# An antibody against the strands of a transposase zinc-finger protein

A tyrosine stands out on the β-strands of this site, sharing the surface with aliphatic side chains and several glutamates. The target is a bacterial transposase IS204/IS1001/IS1096/IS1165 zinc-finger domain-containing protein, and the binder is an antibody Fv. All structures and binding outcomes here are computational predictions, not measurements.

Target sequence: MDEFIKELDASLDYLEHEITENEVIIYVASNRKSGSCPYCGCDSMRVHSRYEKSFQDLPIMGKKTKVIIENRKFFCDNPDCTFTTFAERFDFLKQNGKKTKRLIEKIIDISLNTSSIAASRTLKGGIADVGKSTICNLLKKRHTTP

Starting Fv: VH: QVQLQESGPGLVKPSETLSLTCTVSGFSVTSGKWHWVRQAPGKGLEWLGVIDHLLETEYNTPFTSRLTISVDTSKNQFSLKLSSVTAADTAVYYCARGPFEYFEHWGQGTLVTVSS VL: EIVLTQSPDFQSVTPKEKVTITCRASQSVEKQLHWYQQKPDQSPKLLIKHASELMSGIPSRFSGSGSGTDFTLTINSLEAEDAATYYCQQSYGGVLTFGQGTKLEIK

Structure prediction before any mutation:
């Protein structure tokens, strides 16, 4: 399981998983010793707080996948920075995102040639929990060329 | 299929060190957070401390000078050492595990009596 | 230190009644509040995590609610097997704490 989590991000460690009727729930934690401030670039080892967050990823063995992480906020140690704290961030996930970037790309790919209602119905059947309005918004925002 | 089992002496003399080991099966001891919790006879639960997947520890305030939690990865065990014990340290000691800061799996508990 | 105060300390209850146990935190713990059941001579058992998330295998008569400082564990129709001591536990602070416990007995 840890090797599969490392395919998402090498800085994540697998802790455990739970398999329900409808989904796989995977618990992970960061293996980084420090965070880098996204505002000034300085590193910090001083943890301000911890909180749980969850996001969806691509399905495993036909079940929807939910990832739960104990995320950290760090103090920014740079006295010249205008921000005193920052949350640990990951390349696979937009700030405050609820779906990995690779899942969003798959949602768009499935949705390109069908209605948002039909795409939502198909995706909820075992891929992702996503509503028609979210699909409409994702399709409006894309700037890809064939 | 996750099992945690406490082991160690049931009787400890005052001023000595209480030493307990939790043997883990079904998980790696490097996976999740590993806690010690105790319960004096007829009393409530008291959290003692934790060691996490990075081998970093946090101890309850009254125990910061007396408590050591450590891991032996080769034996898949984690341990408690509580120094300078008194009769007030008489309790059932539990090891417990969760992915984070709640306790999904518990050992059976072991009674440790501090007496001359 | 975050102090958790449970109410009541003890309650004698009739089967099929609705039982409510409260937990008050000395400061906000958001939703980082968990409930345990402990039967005599047994290890504690996690019932509810994050104030309201019922653990797998726990009967649906158990529910939890609350956020911030005030939390409630509810047993909608008490069964005889629910006679136990109940504890709340917070995980918001770096130091974890338990409430003092609430003992339920069957009348």
């Amino acid at each position: 399981m840890d090797e599969f989590i490392k395919e998402l991000d090498a800085s994540l460690d697998y802790l455990e998983h739970e398999i329900t009727e409808n989904e796989v729930i995977i618990y992970v934690a960061s293996n980084r010793k420090s965070g880098s401030c996204p505002y000034c670039g300085c590193d910090s080892m001083r943890v301000h707080s911890r909180y749980e967050k969850s996001f969806q990823d691509l399905p495993i063995m036909g079940k929807k996948t939910k990832v739960i992480i104990e995320n950290r906020k760090f103090f920014c140690d740079n006295p010249d920075c205008t921000f005193t704290t920052f949350a640990e961030r990951f390349d696979f996930l937009k700030q405050n995102g609820k779906k990995t970037k690779r899942l969003i790309e798959k949602i768009i790919d499935i949705s390109l040639n069908t209605s948002s209602i039909a795409a939502s119905r198909t995706l909820k059947g075992g891929i992702a929990d996503v509503g028609k309005s979210t699909i409409c918004n994702l399709l409006k925002k894309r700037h890809t060329t064939p | 299929q996750v099992q945690l089992q406490e082991s160690g002496p049931g009787l400890v003399k005052p001023s000595e060190t209480l030493s307990l080991t939790c043997t883990v099966s079904g998980f790696s001891v490097t996976s999740g957070k590993w806690h010690w919790v105790r319960q004096a006879p007829g009393k409530g639960l008291e959290w003692l401390g934790v060691i996490d997947h990075l081998l970093e520890t946090e101890y309850n305030t009254p125990f910061t000078s007396r408590l050591t939690i450590s891991v032996d990865t080769s034996k898949n065990q984690f341990s408690l050492k509580l120094s300078s014990v008194t009769a007030a340290d008489t309790a059932v000691y539990y090891c417990a595990r969760g992915p984070f800061e709640y306790f999904e799996h518990w050992g059976q508990g072991t009674l440790v009596t501090v007496s001359s | 230190e975050i102090v958790l105060t449970q109410s009541p300390d003890f309650q004698s209850v009739t089967p099929k009644e609705k039982v409510t146990i409260t937990c008050r935190a000395s400061q906000s713990v958001e939703k980082q509040l968990h409930w345990y059941q402990q039967k005599p001579d047994q290890s504690p058992k996690l019932l509810i995590k994050h104030a309201s998330e019922l653990m797998s295998g726990i009967p649906s008569r158990f529910s939890g609610s609350g956020s911030g400082t005030d939390f409630t564990l509810t047993i909608n129709s008490l069964e005889a097997e629910d006679a136990a001591t109940y504890y709340c536990q917070q995980s918001y602070g770096g130091v974890l704490t338990f409430g003092q416990g609430t003992k339920l007995e069957i009348k």

Binder residues are marked HC (heavy chain) or LC (light chain), with sequential numbering along each chain. Each variant is made from the incumbent, the best design so far, and compared with it.

## CDR-H3 and the neighboring light chain

HC Glu101, in CDR-H3, sits near the like charge of target Glu70. What does HC E101Y do?

The variant ranks about level with the start, which remains the incumbent. The tyrosine lies against target Arg50 and Glu70. HC Lys33 is no longer close to target Arg50, and HC His53 loses contact with target Ala29. Relieving these like-charge pairings apparently brings little net gain.

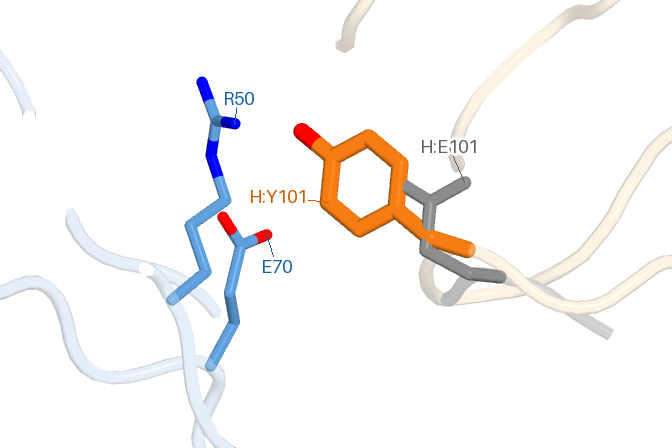
HC E101Y beside target Arg50 and Glu70, with the old side chain gray, the new one orange and target residues blue. Only one of the repeated predictions is pictured each time, with dashes for its possible hydrogen bonds; some don't hold up in repeat predictions, and the text doesn't count them.

In the same loop, HC Pro99 rests against target Glu16 and Tyr27. How does HC P99H fare?

It is disfavored by the calculation. The histidine keeps the Tyr27 contact and hydrogen-bonds to Glu16, while HC His53 gains a hydrogen bond to target Asp13 and LC Tyr92 reaches target Ser49. However, HC His53 leaves target Ala29, and hydrogen bonds to the target backbone disappear, from HC His53 to Ser30 and from HC Arg97 to Leu15. Proline's rigid ring may maintain a loop shape worth more than the added contacts.

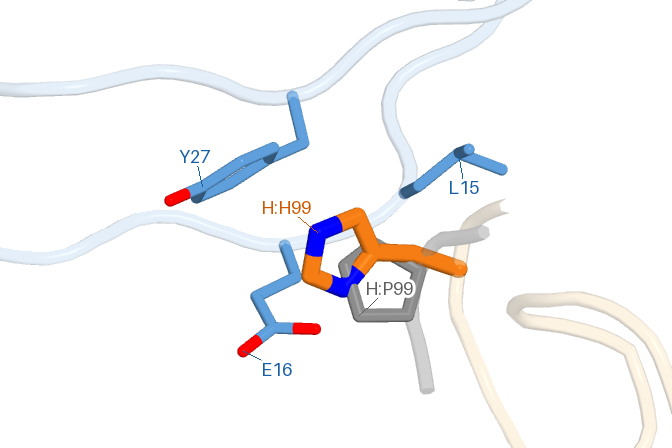
HC P99H with target Leu15, Glu16 and Tyr27.

LC Gln32, in CDR-L1, only grazes target Glu52. What follows when LC Q32E makes it acidic?

Predicted affinity rises, and this variant becomes the incumbent. The glutamate settles against target Tyr51. Nearby, LC Glu30 forms a salt bridge with target Lys73 and LC Tyr92 meets target His48 and Ser49, although HC His53 loses target Ala29 and HC Arg97 loses its bond to the backbone of target Leu15. The benefit probably comes from broader engagement of the light chain.

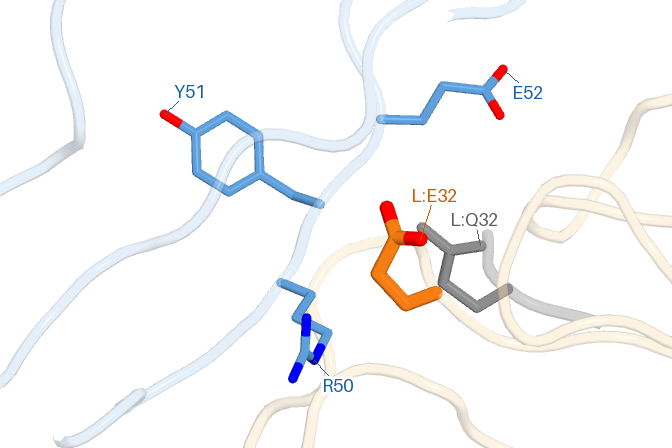
LC Q32E with target Arg50, Tyr51 and Glu52.

## The heavy-chain loops across the strands

HC Leu54, in CDR-H2, leans on Asn31 in a target loop. Does HC L54M change anything?

The ranking hardly moves, so leucine stays. Methionine makes the same contact, as might be expected of a flexible nonpolar side chain of similar size. Elsewhere, HC His53 regains target Ala29 and LC Glu30 loses its salt bridge to target Lys73.

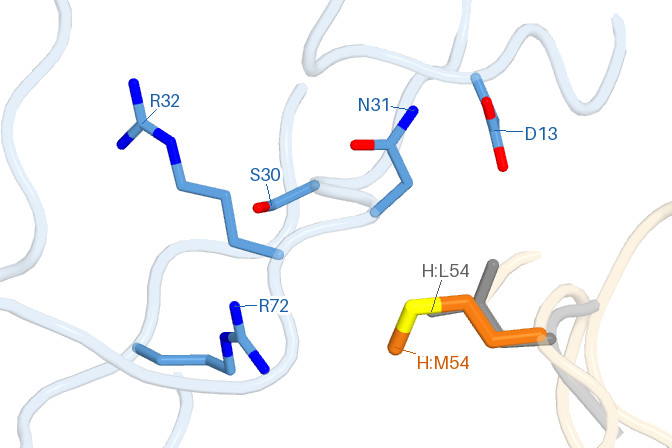
HC L54M with target Asp13, Ser30, Asn31, Arg32 and Arg72.

In the incumbent, HC Pro99 touches target Glu16 and Tyr27, while HC Glu101 pairs with target Arg50 and remains near Glu70. What is the effect of HC P99A/E101P?

The pair underperforms in silico and is dropped. Alanine contacts target Leu15 and Glu16 but not Tyr27, which also loses its hydrogen bond from LC Lys49. The new proline touches target Glu70 and cannot replace the salt bridge. Moving a proline may reshape CDR-H3, but the cost cannot be assigned to either mutation alone.

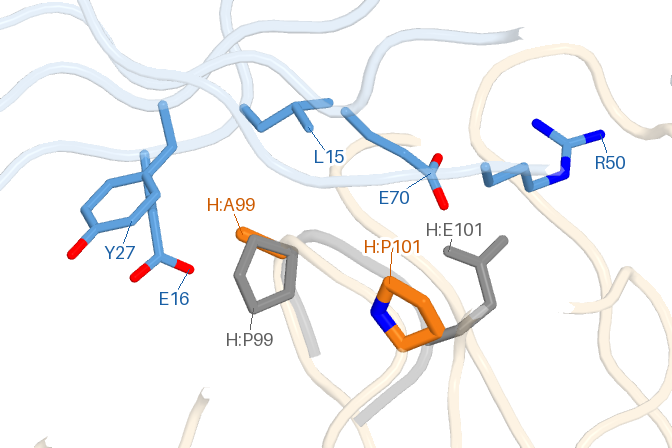
HC P99A/E101P with target Leu15, Glu16, Tyr27, Arg50 and Glu70.

HC Lys33, in CDR-H1, forms a salt bridge with target Glu70 but also lies near the positive target Arg50. Where does HC K33G leave the balance?

The variant ranks lower. Glycine makes no lasting contact with the target, and the hydrogen bond from LC Lys49 to target Tyr27 is lost. The attraction to Glu70 seems to outweigh any repulsion from Arg50.

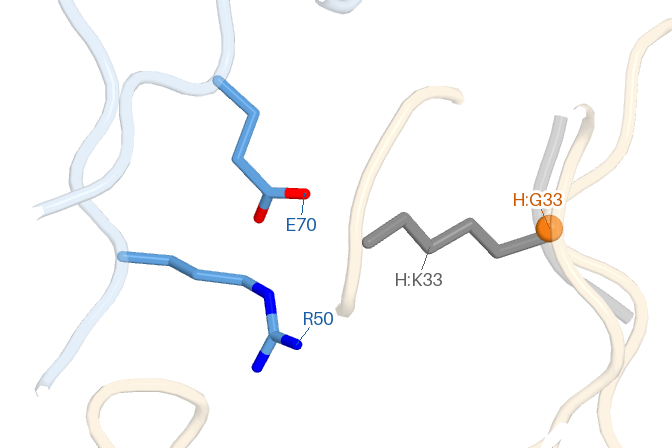
HC K33G with target Arg50 and Glu70.

HC Phe100, in CDR-H3, lies against target Leu15, Tyr27, Glu52, Ile68, Ile69 and Glu70. How does the smaller, still nonpolar side chain of HC F100V compare?

Predicted affinity falls sharply. The calculation finds no reliable bound arrangement, so there are no new contacts to interpret. Valine is probably too short to cover the patch occupied by the aromatic ring.

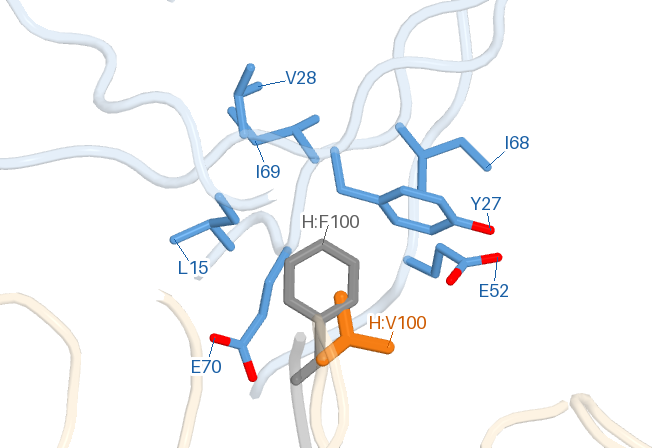
HC F100V with target Leu15, Tyr27, Val28, Glu52, Ile68, Ile69 and Glu70.

HC Glu58, in CDR-H2, makes glancing contact with target Arg50. What comes of HC E58S?

The result is essentially a tie, and the incumbent stands. Serine has no persistent target contact, and the glutamate appears to contribute little in this design.

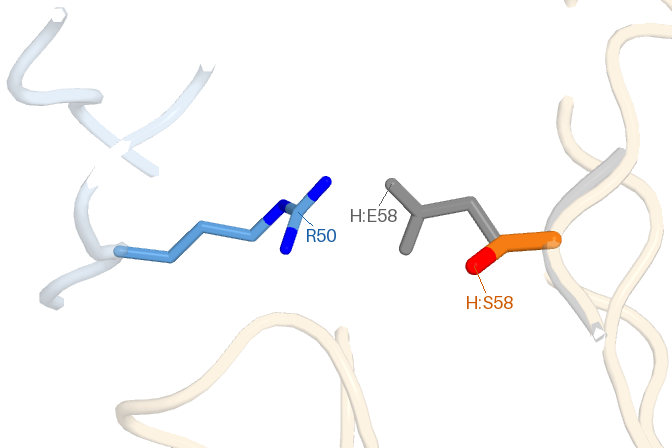
HC E58S with target Arg50.

HC Leu54 still rests on target Asn31. What happens when HC L54F puts an aromatic ring there?

The mutation is expected to hurt. Phenylalanine touches target Ser30 as well as Asn31, so the contacts alone do not explain the loss. Since methionine is tolerated, a bulky, rigid ring may simply fit this loop less comfortably.

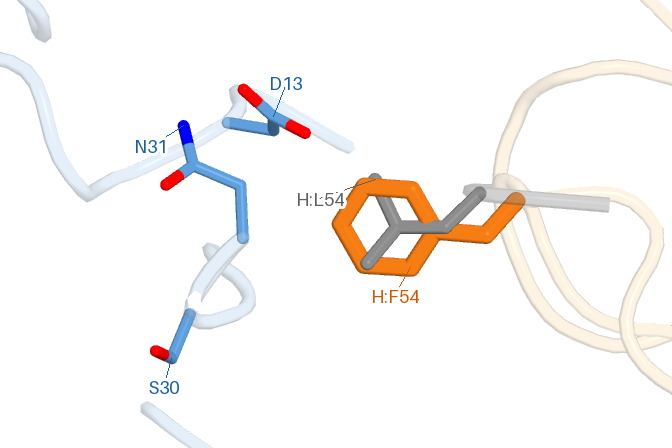
HC L54F with target Asp13, Ser30 and Asn31.

## Around target Tyr27, Glu70 and Lys73

HC Phe100 covers the patch that includes target Leu15, Tyr27 and Ile68, while LC Glu30, in CDR-L1, pairs with target Lys73. How does HC F100S/LC E30R rank?

It ranks far lower, and the Fv cannot be placed with confidence. Serine removes a broad nonpolar surface, and arginine puts a positive charge where a negative one faced lysine. The valine variant suggests that losing the ring could suffice, but the effect of LC E30R is not isolated.

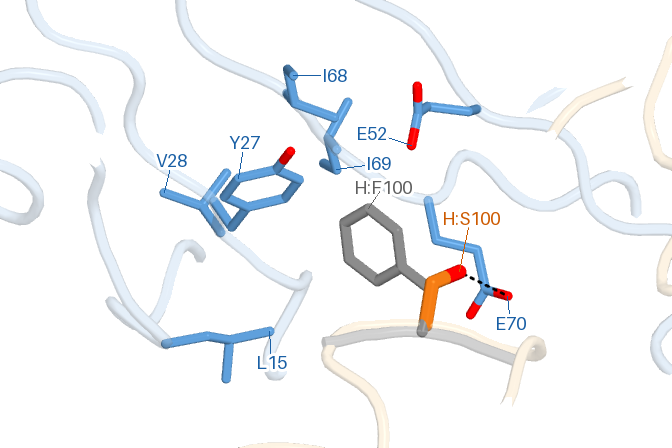
HC F100S with target Leu15, Tyr27, Val28, Glu52, Ile68, Ile69 and Glu70.

HC Lys33 has an opposite charge nearby in target Glu70 and a like charge in target Arg50. What if HC K33D reverses both relationships?

The calculation strongly disfavors it and yields no trustworthy complex. Aspartate could in principle pair with Arg50, but it is short and may instead repel Glu70. That would explain why reversing the charge costs more than removing it with glycine.

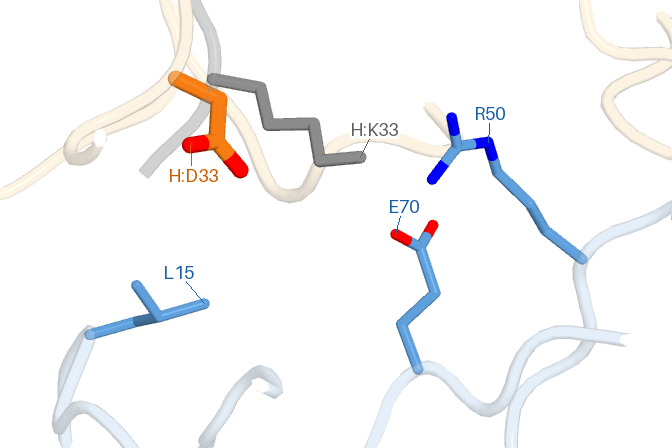
HC K33D, laid onto the earlier design's pose, with target Leu15, Arg50 and Glu70.

The patch under HC Phe100 includes the acidic target residues Glu52 and Glu70 alongside nonpolar ones. How does HC F100R do there?

It underperforms by a wide margin in silico, with no dependable binding geometry. Arginine is large and complements the acids, but its charge is probably ill suited to target Leu15 and Ile68. Taken together, the variants at this position suggest a need for both size and nonpolar character.

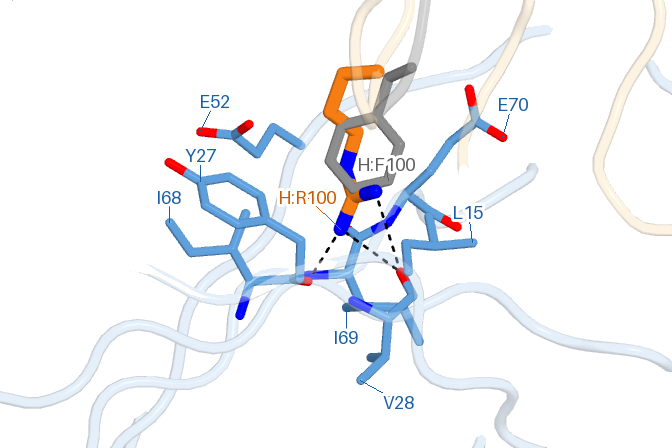
HC F100R with target Leu15, Tyr27, Val28, Glu52, Ile68, Ile69 and Glu70.

## CDR-L3 and the strand around target Arg50

LC Val95, in CDR-L3, has no stable contact with the target. What does LC V95P do?

It outperforms the incumbent in silico and is carried forward with LC Q32E. Proline also stays clear of the target, but LC Tyr92 gains a hydrogen bond to target Lys73. The effect is presumably indirect, with proline restricting the loop to a shape that presents its neighbors well.

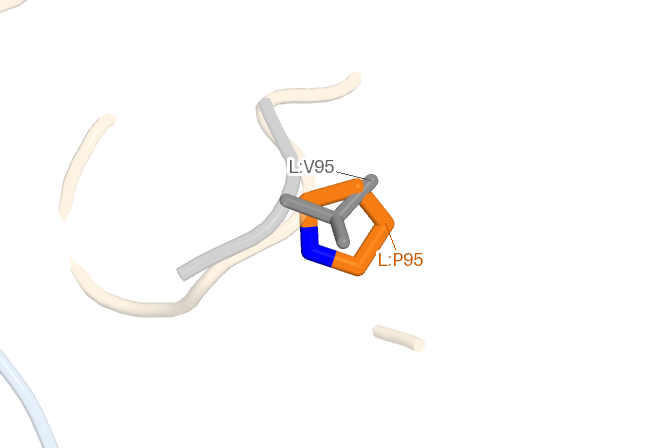
LC V95P, with no target residue close enough to be drawn.

HC Glu101 pairs with target Arg50 while lying near Glu70, and LC Gly93, in CDR-L3, just brushes target His48. What is the result of HC E101N/LC G93Y?

The calculation favors this variant, which becomes the incumbent. The asparagine only skims Arg50 and Glu70, giving up both attraction and repulsion. The new tyrosine lies against target His48 and Ser49, while LC Tyr92 gains a hydrogen bond to Ser49 and contact with target Tyr51. Target Lys73 loses its links to LC Glu30 and LC Tyr92, and target Arg50 loses a salt bridge that HC Glu58 makes in the preceding incumbent. Added aromatic packing may outweigh these losses, though neither mutation can be credited separately.

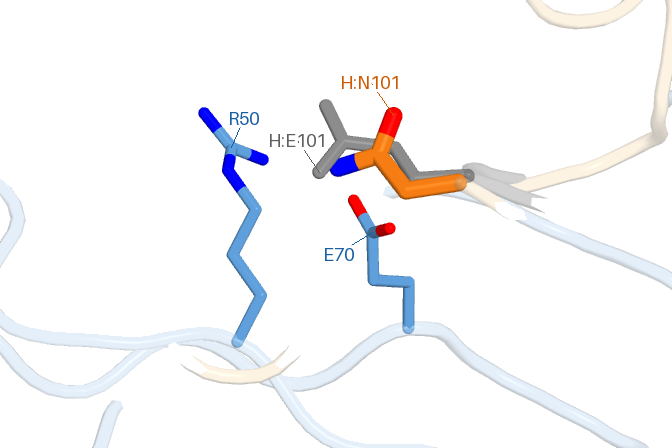
HC E101N with target Arg50 and Glu70.

## What this target wants from a binder

The best design carries HC E101N and LC Q32E/G93Y/V95P. It ranks far higher than the start, and its interface is predicted with confidence.

Final Fv: VH: QVQLQESGPGLVKPSETLSLTCTVSGFSVTSGKWHWVRQAPGKGLEWLGVIDHLLETEYNTPFTSRLTISVDTSKNQFSLKLSSVTAADTAVYYCARGPFNYFEHWGQGTLVTVSS VL: EIVLTQSPDFQSVTPKEKVTITCRASQSVEKELHWYQQKPDQSPKLLIKHASELMSGIPSRFSGSGSGTDFTLTINSLEAEDAATYYCQQSYYGPLTFGQGTKLEIK

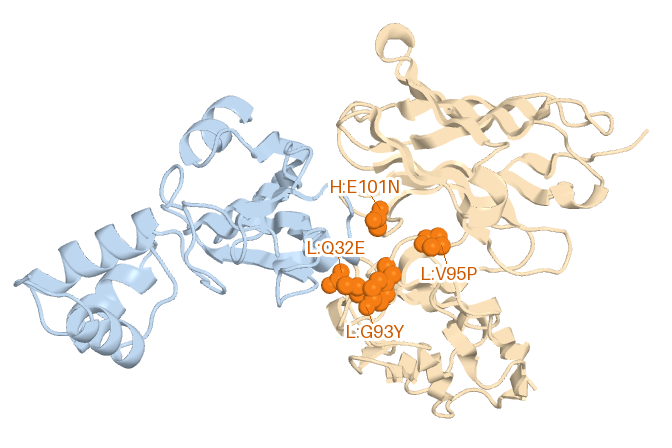
The whole final complex, with the target pale blue, the binder pale orange and side chains that differ from the start as orange spheres.

The predictions favor a large nonpolar ring at HC 100, where phenylalanine covers the patch around target Leu15, Tyr27 and Ile68, and a positive side chain at HC 33, where lysine pairs with target Glu70. They also favor keeping proline at HC 99 and leucine or methionine at HC 54. A negative charge appears dispensable at HC 58 and HC 101.

On the light chain, they favor close contact along the target strand from His48 to Glu52. In the final model, LC Glu32 touches target Tyr51 and hydrogen-bonds to the Glu52 backbone, LC Tyr92 forms a backbone-to-backbone hydrogen bond with target Arg50, and LC Pro95 may steady the loop. LC Tyr93 adds aromatic contact, though it is assessed only together with HC Asn101.

The predictions argue against small or positively charged replacements for HC Phe100, removing or reversing the charge of HC Lys33, histidine at HC 99, shifting that proline to HC 101, and phenylalanine at HC 54.